Replacements in a minibinder against a Campylobacter methyltransferase

The target is a class I SAM-dependent methyltransferase from Campylobacter, or possibly one domain of it.

Target sequence: MDKKERLNHLGADENGDLKWHKASSPSQKFNFADIPHNKITSLNGLNILVPFYTNTSVVNMIIDALSFEHYDSIVELGCGYGQNLFKIFYNGGGVDLKYFGGEFTKSGVEMARKLANIEPNMKAEFFHFNHLKPKFDKKFDFGERVLIFTCHTIEQVREIPDNWFKVVANIAPFVRCIHAEPFGFQIASLGEASQKHKEYFIKNGWNLNFAKTLKKAGENGDIIIEDALLEYSCGTDPFNPTSIAVWRSV

Starting binder sequence: MSRREELIRRIFVNLGLIIMALRAGDVEDAERYFRKAVRAIAELLGISEEEAARIMRELFEKYFNKSGYEGLEASREMFRRLREIIRERL

The predicted pose of the binder on its target:
Amino acid sequence: MDKKERLNHLGADENGDLKWHKASSPSQKFNFADIPHNKITSLNGLNILVPFYTNTSVVNMIIDALSFEHYDSIVELGCGYGQNLFKIFYNGGGVDLKYFGGEFTKSGVEMARKLANIEPNMKAEFFHFNHLKPKFDKKFDFGERVLIFTCHTIEQVREIPDNWFKVVANIAPFVRCIHAEPFGFQIASLGEASQKHKEYFIKNGWNLNFAKTLKKAGENGDIIIEDALLEYSCGTDPFNPTSIAVWRSV
Amino acid sequence: MSRREELIRRIFVNLGLIIMALRAGDVEDAERYFRKAVRAIAELLGISEEEAARIMRELFEKYFNKSGYEGLEASREMFRRLREIIRERL
């Protein structure tokens, strides 16, 4: 059984209403906050305290982003059967926002559509999406301002193409993207957990090029990187901690 | 694209790269991107590189001091504030 399914699942109750079903086990078995702390570094003669993380969940980050600025739509790339989008809808995204989910598997898209049909007030569309060959059907109207996110799906593909960020940044006049992906080990080793994390990804052939490709897209001016939080949360898997990267269209 | 627009783009691209490099602990890259941003600010505003560097140091000192989600919001305020400074001085 998938750890993600045990901790956070969305299902219909006896009346057909979509409800959050509480995970049956504690979601926190390892608190990453007790390992890395604020660090002191230098930048052009300035001593800078580089602040480190807290345990804000991905869904909470998205909801806060939606409250901070106006967006016409939200898009999850690699949405599975839509769990995060449904969480966002019920926890503050609301009825005026358009919800889009891209998913690689046919069964994932079909399940997401079935679940969304239970909630008539959610403007939701689901479509096939491949991180290896990012593209978007022109029939989709994302609006002028789009918030995009990924959550542990880029990790599943060995490499994303060099143009991933440029393609995604161009789906609307304004795009901001939040990545919740386990890429922190690709940038710097932050301790023993980061080293083990790298070993697991090499052994399993999982993604090793996200950070490099993101940095290159920023250097090329294809996107503007806004921030990153490295290994800010481990949830229930201390060997696969989540990092955050935020960027926007130019 | 005008030279002004190119310099503005360069400033903000490098601001983002500084921030990411600092998060990564990459002191050499952070300093490299810092100098690129400083040179672009200096040219754009017609000021010395030392004054441009002071602007950037004050920006980081004020805003690059929060962690977690609050740190992400503070970084967005850094972009907004630098945009204001540039607009006021042009």
């Amino acid at each position: 059984m998938d750890k993600k399914e045990r901790l956070n699942h969305l299902g219909a109750d006896e009346n057909g209403d979509l409800k959050w079903h509480k995970a049956s086990s504690p979601s926190q078995k390892f608190n990453f906050a007790d390992i890395p702390h604020n660090k002191i570094t230098s930048l052009n003669g300035l001593n800078i305290l580089v602040p480190f993380y807290t345990n804000t969940s991905v869904v909470n980050m998205i909801i806060d982003a939606l409250s901070f600025e106006h967006y016409d739509s939200i898009v999850e790339l690699g949405c599975g059967y839509g769990q995060n989008l449904f969480k966002i809808f019920y926890n503050g995204g609301g009825v005026d926002l358009k919800y889009f989910g891209g998913e690689f598997t046919k069964s994932g898209v079909e399940m997401a559509r079935k679940l969304a049909n239970i909630e008539p007030n959610m403007k939701a569309e689901f479509f096939h999406f491949n991180h290896l060959k990012p593209k978007f059907d022109k029939k989709f109207d994302f609006g002028e301002r789009v918030l995009i996110f990924t959550c542990h799906t880029i990790e599943q593909v060995r490499e994303i193409p060099d143009n991933w960020f440029k393609v995604v940044a161009n789906i609307a006049p304004f795009v901001r993207c939040i990545h919740a992906e386990p890429f922190g080990f690709q940038i710097a080793s932050l301790g023993e957990a980061s080293q083990k994390h790298k070993e697991y990804f090499i052994k399993n052939g999982w993604n090793l090029n996200f950070a490099k490709t993101l940095k290159k897209a920023g250097e090329n001016g294809d996107i503007i990187i806004e921030d990153a939080l490295l290994e800010y949360s481990c949830g229930t898997d201390p060997f696969n901690p989540t990092s955050i990267a935020v960027w926007r269209s130019v | 694209m005008s030279r002004r627009e190119e310099l503005i783009r360069r400033i903000f691209v490098n601001l983002g790269l500084i921030i990411m490099a600092l998060r990564a602990g990459d002191v050499e890259d952070a300093e490299r991107y810092f100098r690129k941003a400083v040179r672009a600010i200096a040219e754009l505003l017609g000021i010395s590189e030392e004054e441009a560097a002071r602007i950037m140091r004050e920006l980081f000192e004020k805003y690059f001091n929060k962690s977690g989600y609050e740190g992400l919001e503070a970084s967005r305020e850094m972009f907004r504030r630098l945009r204001e400074i540039i607009r006021e001085r042009l």

All structures and binding changes described here are computed predictions, not measurements.

Design 1. Changing binder glycine 16 to arginine and phenylalanine 34 to histidine is predicted to be very harmful, leaving no reliable pose. Gly16, in helix 1, originally grazes target Ile225, while Phe34, in helix 2, rests on target Leu43 and Asn44. Crowding or lost hydrophobic packing could be responsible. The starting binder remains the running best.

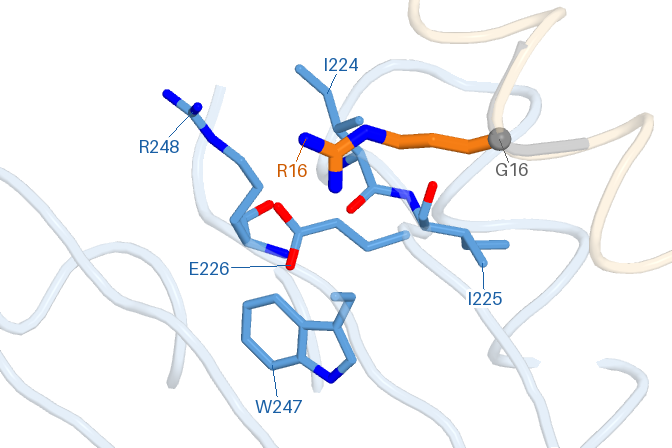
Glycine 16 to arginine, overlaid on the earlier pose near target Ile224, Ile225 and Glu226, with the old side chain gray, the new one orange and target residues blue. The close-ups each come from a single predicted structure, whose polar contacts are dashed; the description keeps to bonds found in a majority of the models.

Design 2. Replacing binder arginine 32 with tyrosine, phenylalanine 34 with tryptophan and phenylalanine 64 with leucine is predicted to be harmless, without a gain. Trp34 preserves the packing against target Leu43 and Asn44, and position 32 gives up only a marginal contact. The loop residue Leu64 loses most of the phenylalanine's packing on target Ile48, Val50 and Pro51, suggesting that this is dispensable. None is retained.

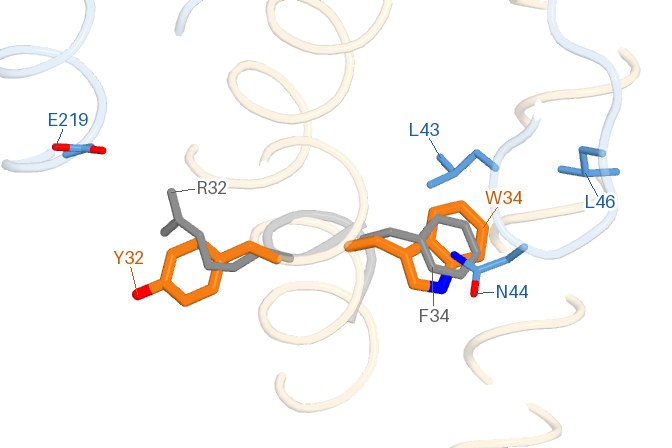
Phenylalanine 34 to tryptophan and arginine 32 to tyrosine, with target Leu43, Asn44 and Glu219.

Design 3. Binder arginine 9 to glutamate with leucine 17 to lysine is predicted to be very harmful and is discarded. No dependable pose emerges. In the running best, Arg9 hydrogen-bonds to the backbone of target Gly221, and Leu17 lies against target Gly218 and Glu219. Glutamate cannot donate that bond, and lysine may suit close packing poorly.

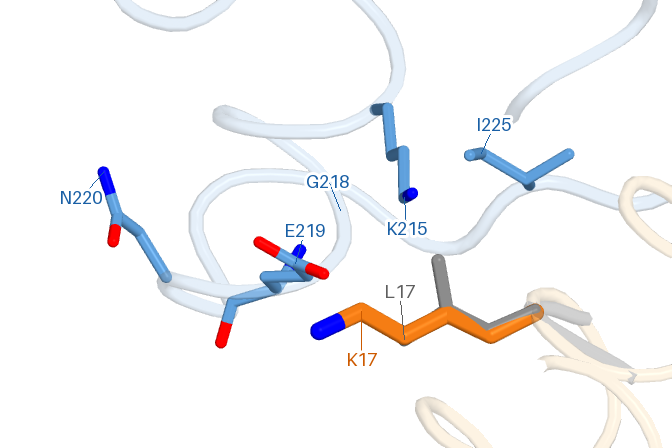
Leucine 17 to lysine, overlaid on the earlier pose near target Gly218 and Glu219.

Design 4. Changing binder glycine 16 to serine and phenylalanine 64 to tyrosine is also predicted to be very harmful, with no trustworthy pose, and both are dropped. Each adds a hydroxyl near hydrophobic target residues, Ile225 and the Ile48 to Pro51 stretch respectively. Together with design 1, this suggests that position 16 has little room, although neither design isolates it.

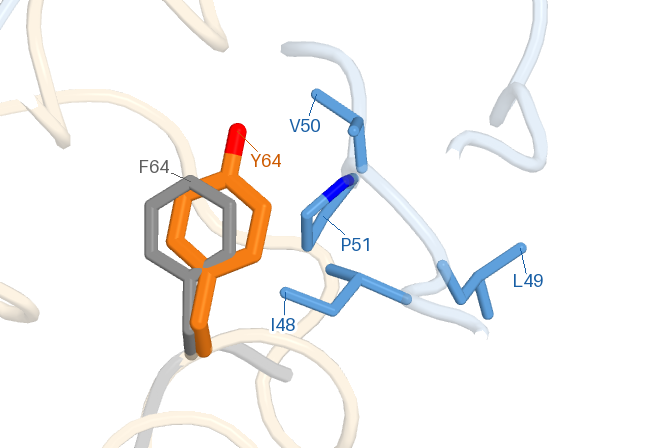
Phenylalanine 64 to tyrosine, overlaid on the earlier pose beside target Ile48, Val50 and Pro51.

Design 5. In binder helix 4, serine 75 to threonine with arginine 83 to glutamate is predicted to be helpful and gives a new running best. Thr75 keeps the hydrogen bond to target Asp227. Glu83 turns a like-charge approach to target Arg248 into a salt bridge, a plausible source of the gain. Binder Arg80 also pairs with target Glu69, while binder Glu73 comes near the similarly charged target Asp64.

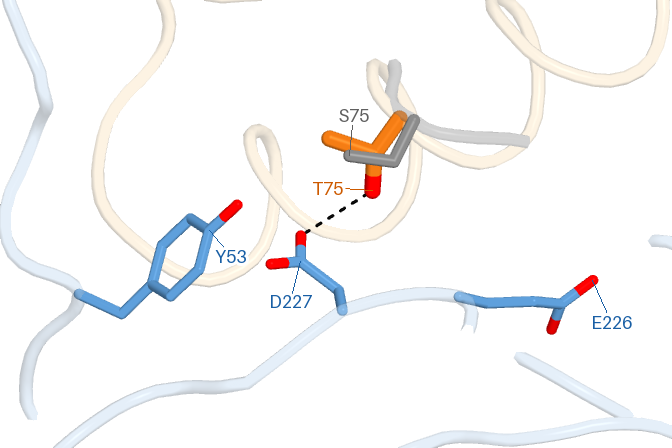
Serine 75 to threonine, with target Glu226 and Asp227.

Design 6. Replacing binder phenylalanine 64 with arginine and threonine 75 with proline is predicted to be harmful, so neither is kept. Arg64 trades packing on target Val50 for a backbone hydrogen bond with target Leu49. Pro75 still touches target Asp227 but has no hydroxyl to bond with it, and may distort helix 4.

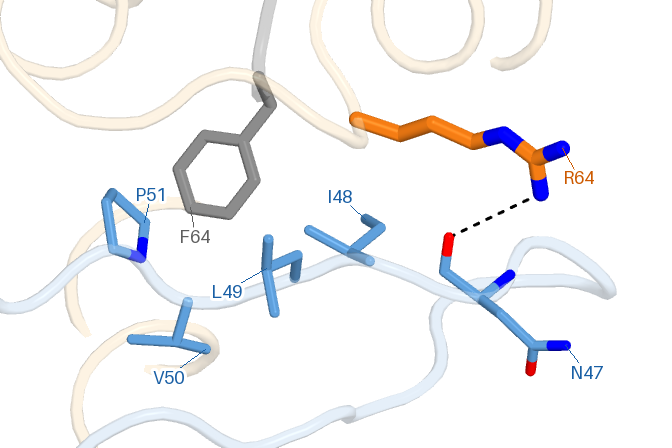
Phenylalanine 64 to arginine, with target Ile48, Leu49 and Val50.

Design 7. Binder arginine 39 to glutamate, lysine 62 to arginine and glutamate 73 to lysine are together predicted to be helpful, and all enter the running best. Positions 39 and 62 make no stable target contact before or after. Lys73 preserves packing on target Phe68 and removes the negative charge near target Asp64, which may explain the improvement.

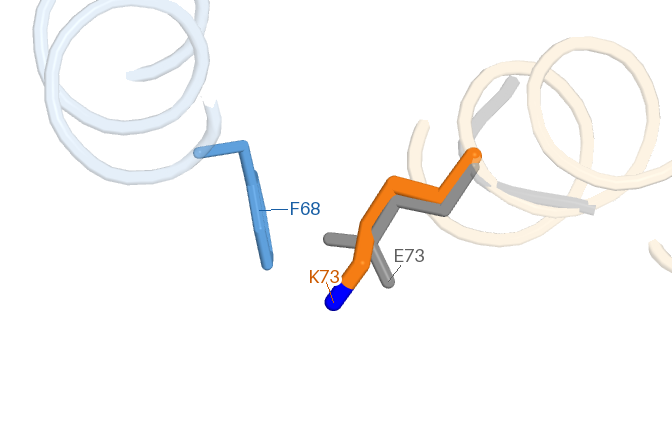
Glutamate 73 to lysine, with target Phe68.

Design 8. Changing binder aspartate 29 to tyrosine and arginine 80 to lysine is predicted to be harmful and is not adopted. Tyr29 abandons the salt bridge to target Lys215. Lys80, though still positive, settles against target Phe68 instead of pairing with target Glu69. Either loss could contribute.

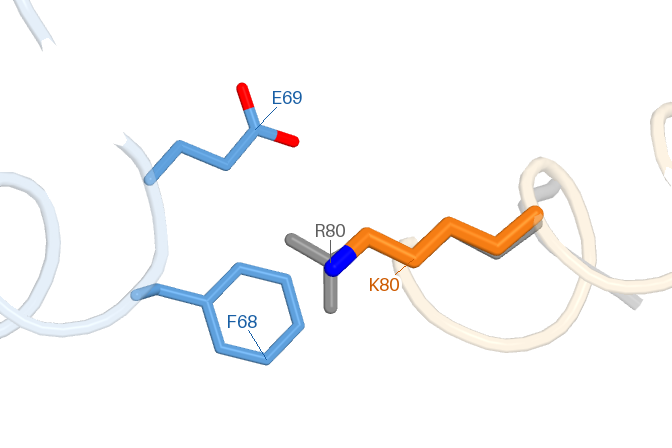
Arginine 80 to lysine, with target Phe68 and Glu69.

Design 9. Binder alanine 24 to leucine, aspartate 29 to asparagine and arginine 57 to glutamine are jointly predicted to be harmless, leaving the running best unchanged. The pose shifts, and Leu24 contacts target Ile187 more fully. Asn29 and Gln57 lose their predecessors' bonds to target Lys215 and Asn44, respectively. Those bonds are apparently minor or offset by the new packing.

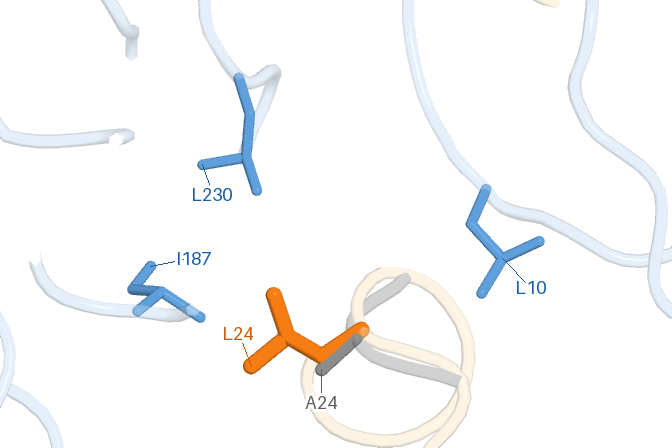
Alanine 24 to leucine, with the old binder overlaid on the new pose near target Ile187 and Leu230.

Design 10. Replacing binder arginine 23 with histidine and arginine 80 with asparagine is predicted to be very harmful, and both are rejected. His23, in helix 1, keeps a hydrogen bond to the backbone of target Ala228 and adds packing on target Val50, Pro51 and Leu230. However, the salt bridges from position 23 to target Asp227 and from position 80 to target Glu69 disappear, which probably outweighs that packing.

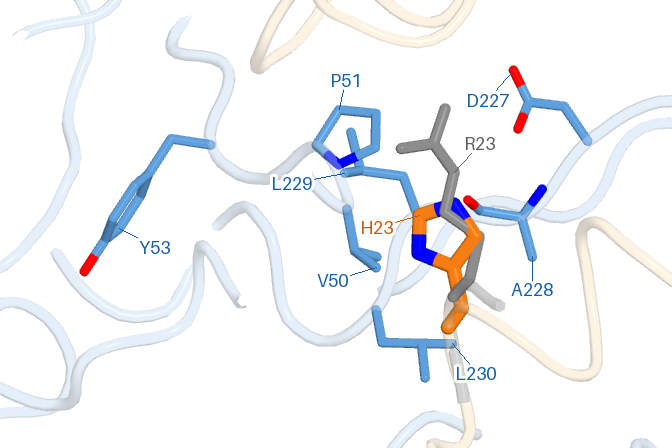
Arginine 23 to histidine, with target Val50, Pro51, Asp227, Ala228 and Leu230.

Design 11. Binder arginine 23 to tryptophan with tyrosine 33 to histidine is predicted to be harmful and is set aside. Trp23 spreads over target Val50, Pro51 and Ala228 to Leu230 but cannot form the salt bridge with target Asp227. His33 loses the tyrosine's hydrogen bond to target Glu219. Added bulk again seems unable to compensate for polar pairing.

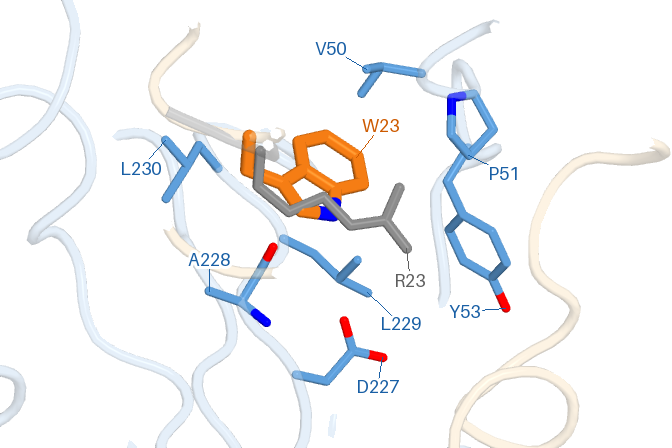
Arginine 23 to tryptophan, with target Val50, Pro51 and Asp227 to Leu230.

Design 12. Changing binder isoleucine 18 to valine and arginine 76 to isoleucine is predicted to be harmful, and the running best stands. Val18 still meets target Leu43. Ile76 keeps the packing on target Phe68 and Arg176 while removing a like-charge approach to the latter. Binder Leu72 loses target Leu229, but other packing is gained, so the contacts offer no clear explanation.

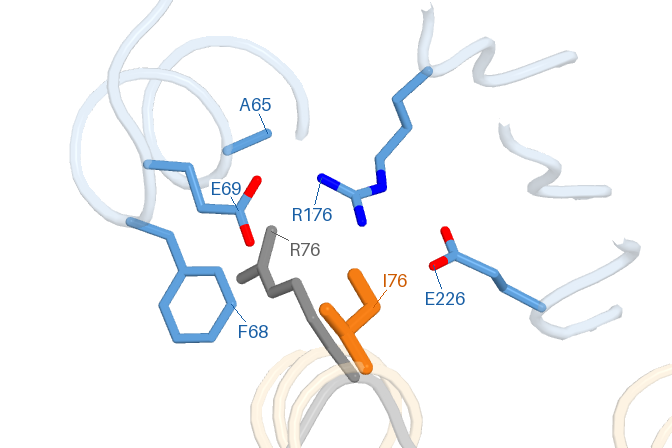
Arginine 76 to isoleucine, with target Phe68 and Arg176.

Design 13. Binder arginine 57 to lysine with phenylalanine 79 to leucine is predicted to be harmful and is not carried forward. Lys57 touches target Asn44 without the former hydrogen bond. Leu79 retains target Glu226 but no longer reaches target Ile224. Since design 9 tolerates losing the Arg57 bond, the smaller side chain at 79 is the likelier cause.

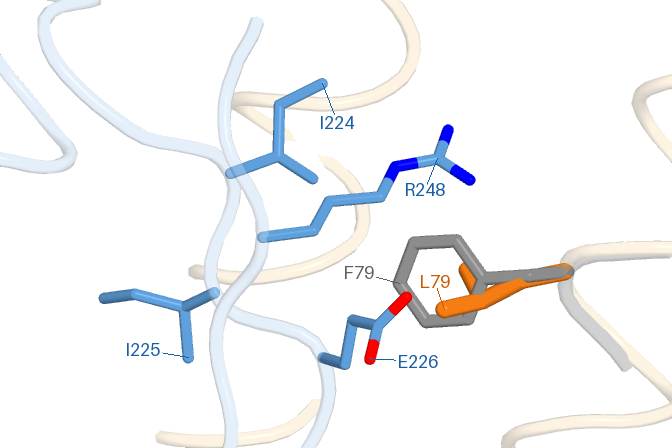
Phenylalanine 79 to leucine, with target Ile224 and Glu226.

Design 14. Replacing binder phenylalanine 12 with tryptophan and arginine 23 with alanine is predicted to be very harmful, and neither is retained. Trp12 stays against target Ile224. Ala23 loses the salt bridge to target Asp227 and the hydrogen bond to target Ala228, and binder Glu83 separates from target Arg248. The Asp227 bridge is a loss shared by every Arg23 variant, supporting its importance.

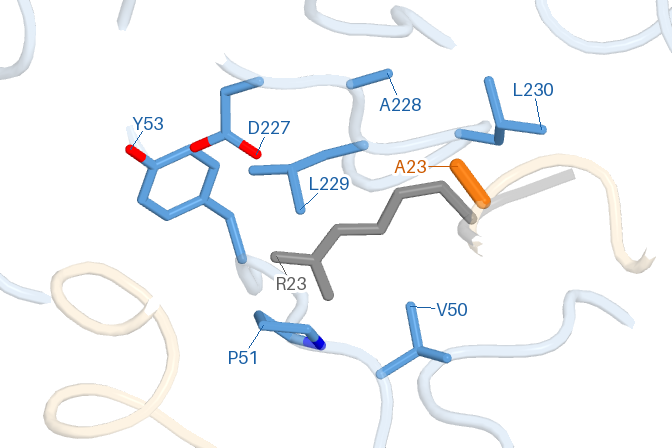
Arginine 23 to alanine, with target Asp227, Ala228 and Leu230.

Design 15. Binder isoleucine 11 to valine with glutamate 31 to aspartate is predicted to be helpful and becomes the running best. Position 11 has no persistent target contact in either form, and the shorter Asp31 gives up contacts with target Leu43 and Asn44. These changes do not explain the gain.

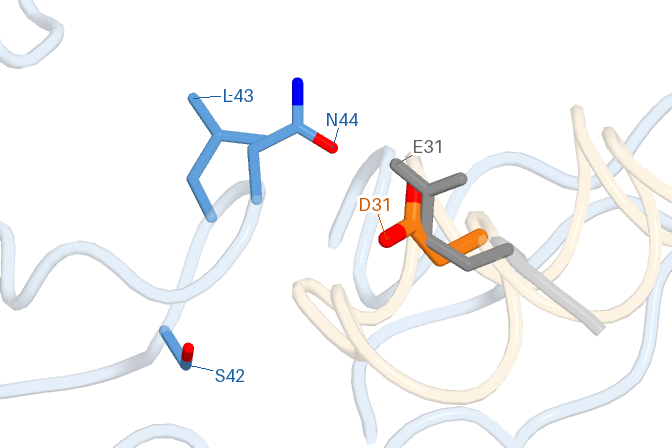
Glutamate 31 to aspartate, with target Leu43 and Asn44.

Design 16. Changing binder leucine 17 to lysine and arginine 76 to histidine is predicted to be very harmful, so both are dropped. The pose moves, Lys17 loses target Gly218, and binder Tyr33 stops bonding to target Glu219. His76 leaves target Arg176 to hydrogen-bond with target Glu69. Lys17 also appears in design 3, making it a suspect.

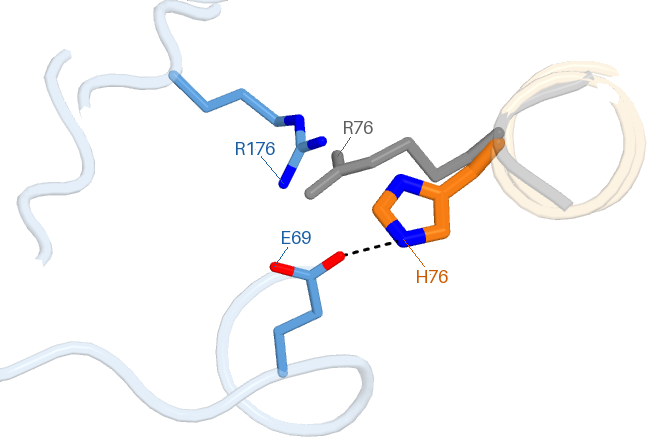
Arginine 76 to histidine, with the old binder overlaid on the new pose near target Glu69 and Arg176.

Design 17. Binder alanine 53 to valine with tyrosine 69 to phenylalanine is predicted to be helpful, and both are kept. The pose shifts, and Val53 just brushes target Leu18. Phe69 gives up the hydrogen bond to target Asp64, keeps target Met61, and gains target Leu229 and Tyr232. This hydrophobic setting plausibly suits a ring without a hydroxyl.

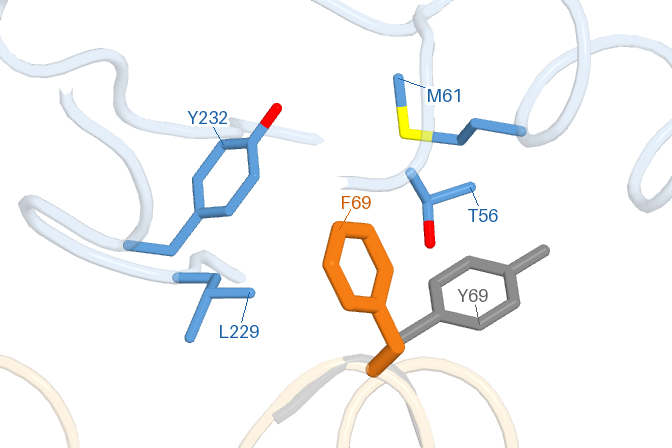
Tyrosine 69 to phenylalanine, with the old binder overlaid on the new pose near target Met61, Leu229 and Tyr232.

Design 17 is the best overall, combining the replacements from designs 5, 7, 15 and 17. Its interface is confidently modelled and predicted to be far better than the starting one.

Final binder sequence: MSRREELIRRVFVNLGLIIMALRAGDVEDADRYFRKAVEAIAELLGISEEEAVRIMRELFERYFNKSGFEGLKATREMFRRLEEIIRERL

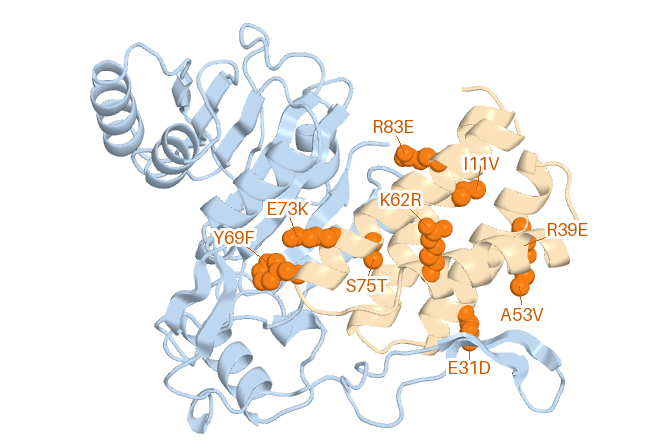
The final complex, with the target pale blue, the binder pale orange and side chains that differ from the start as orange spheres.

The predictions favor a binder that covers the target strand from Ile224 to Leu229 and complements the surrounding charges, although no replacement is tested alone. Target Asp227 is best served by binder Arg23 and a hydroxyl at 75, target Arg248 by Glu83, and target Glu69 by Arg80. Binder Arg9 and Tyr33 supply hydrogen bonds to target Gly221 and Glu219. Packing favors binder phenylalanines at 12 and 79 against target Ile224, Leu17 against target Gly218, and Phe69 against target Met61, Leu229 and Tyr232. In the final pose, binder Ile18, Leu22, Phe34 and Phe60 gather on target Trp20 rather than around target Leu43, so that side of the interface is less certain. The predictions argue against enlarging binder Gly16, placing lysine at 17 or proline at 75, trading away Arg23 or Arg76, and putting acidic side chains near target Asp64.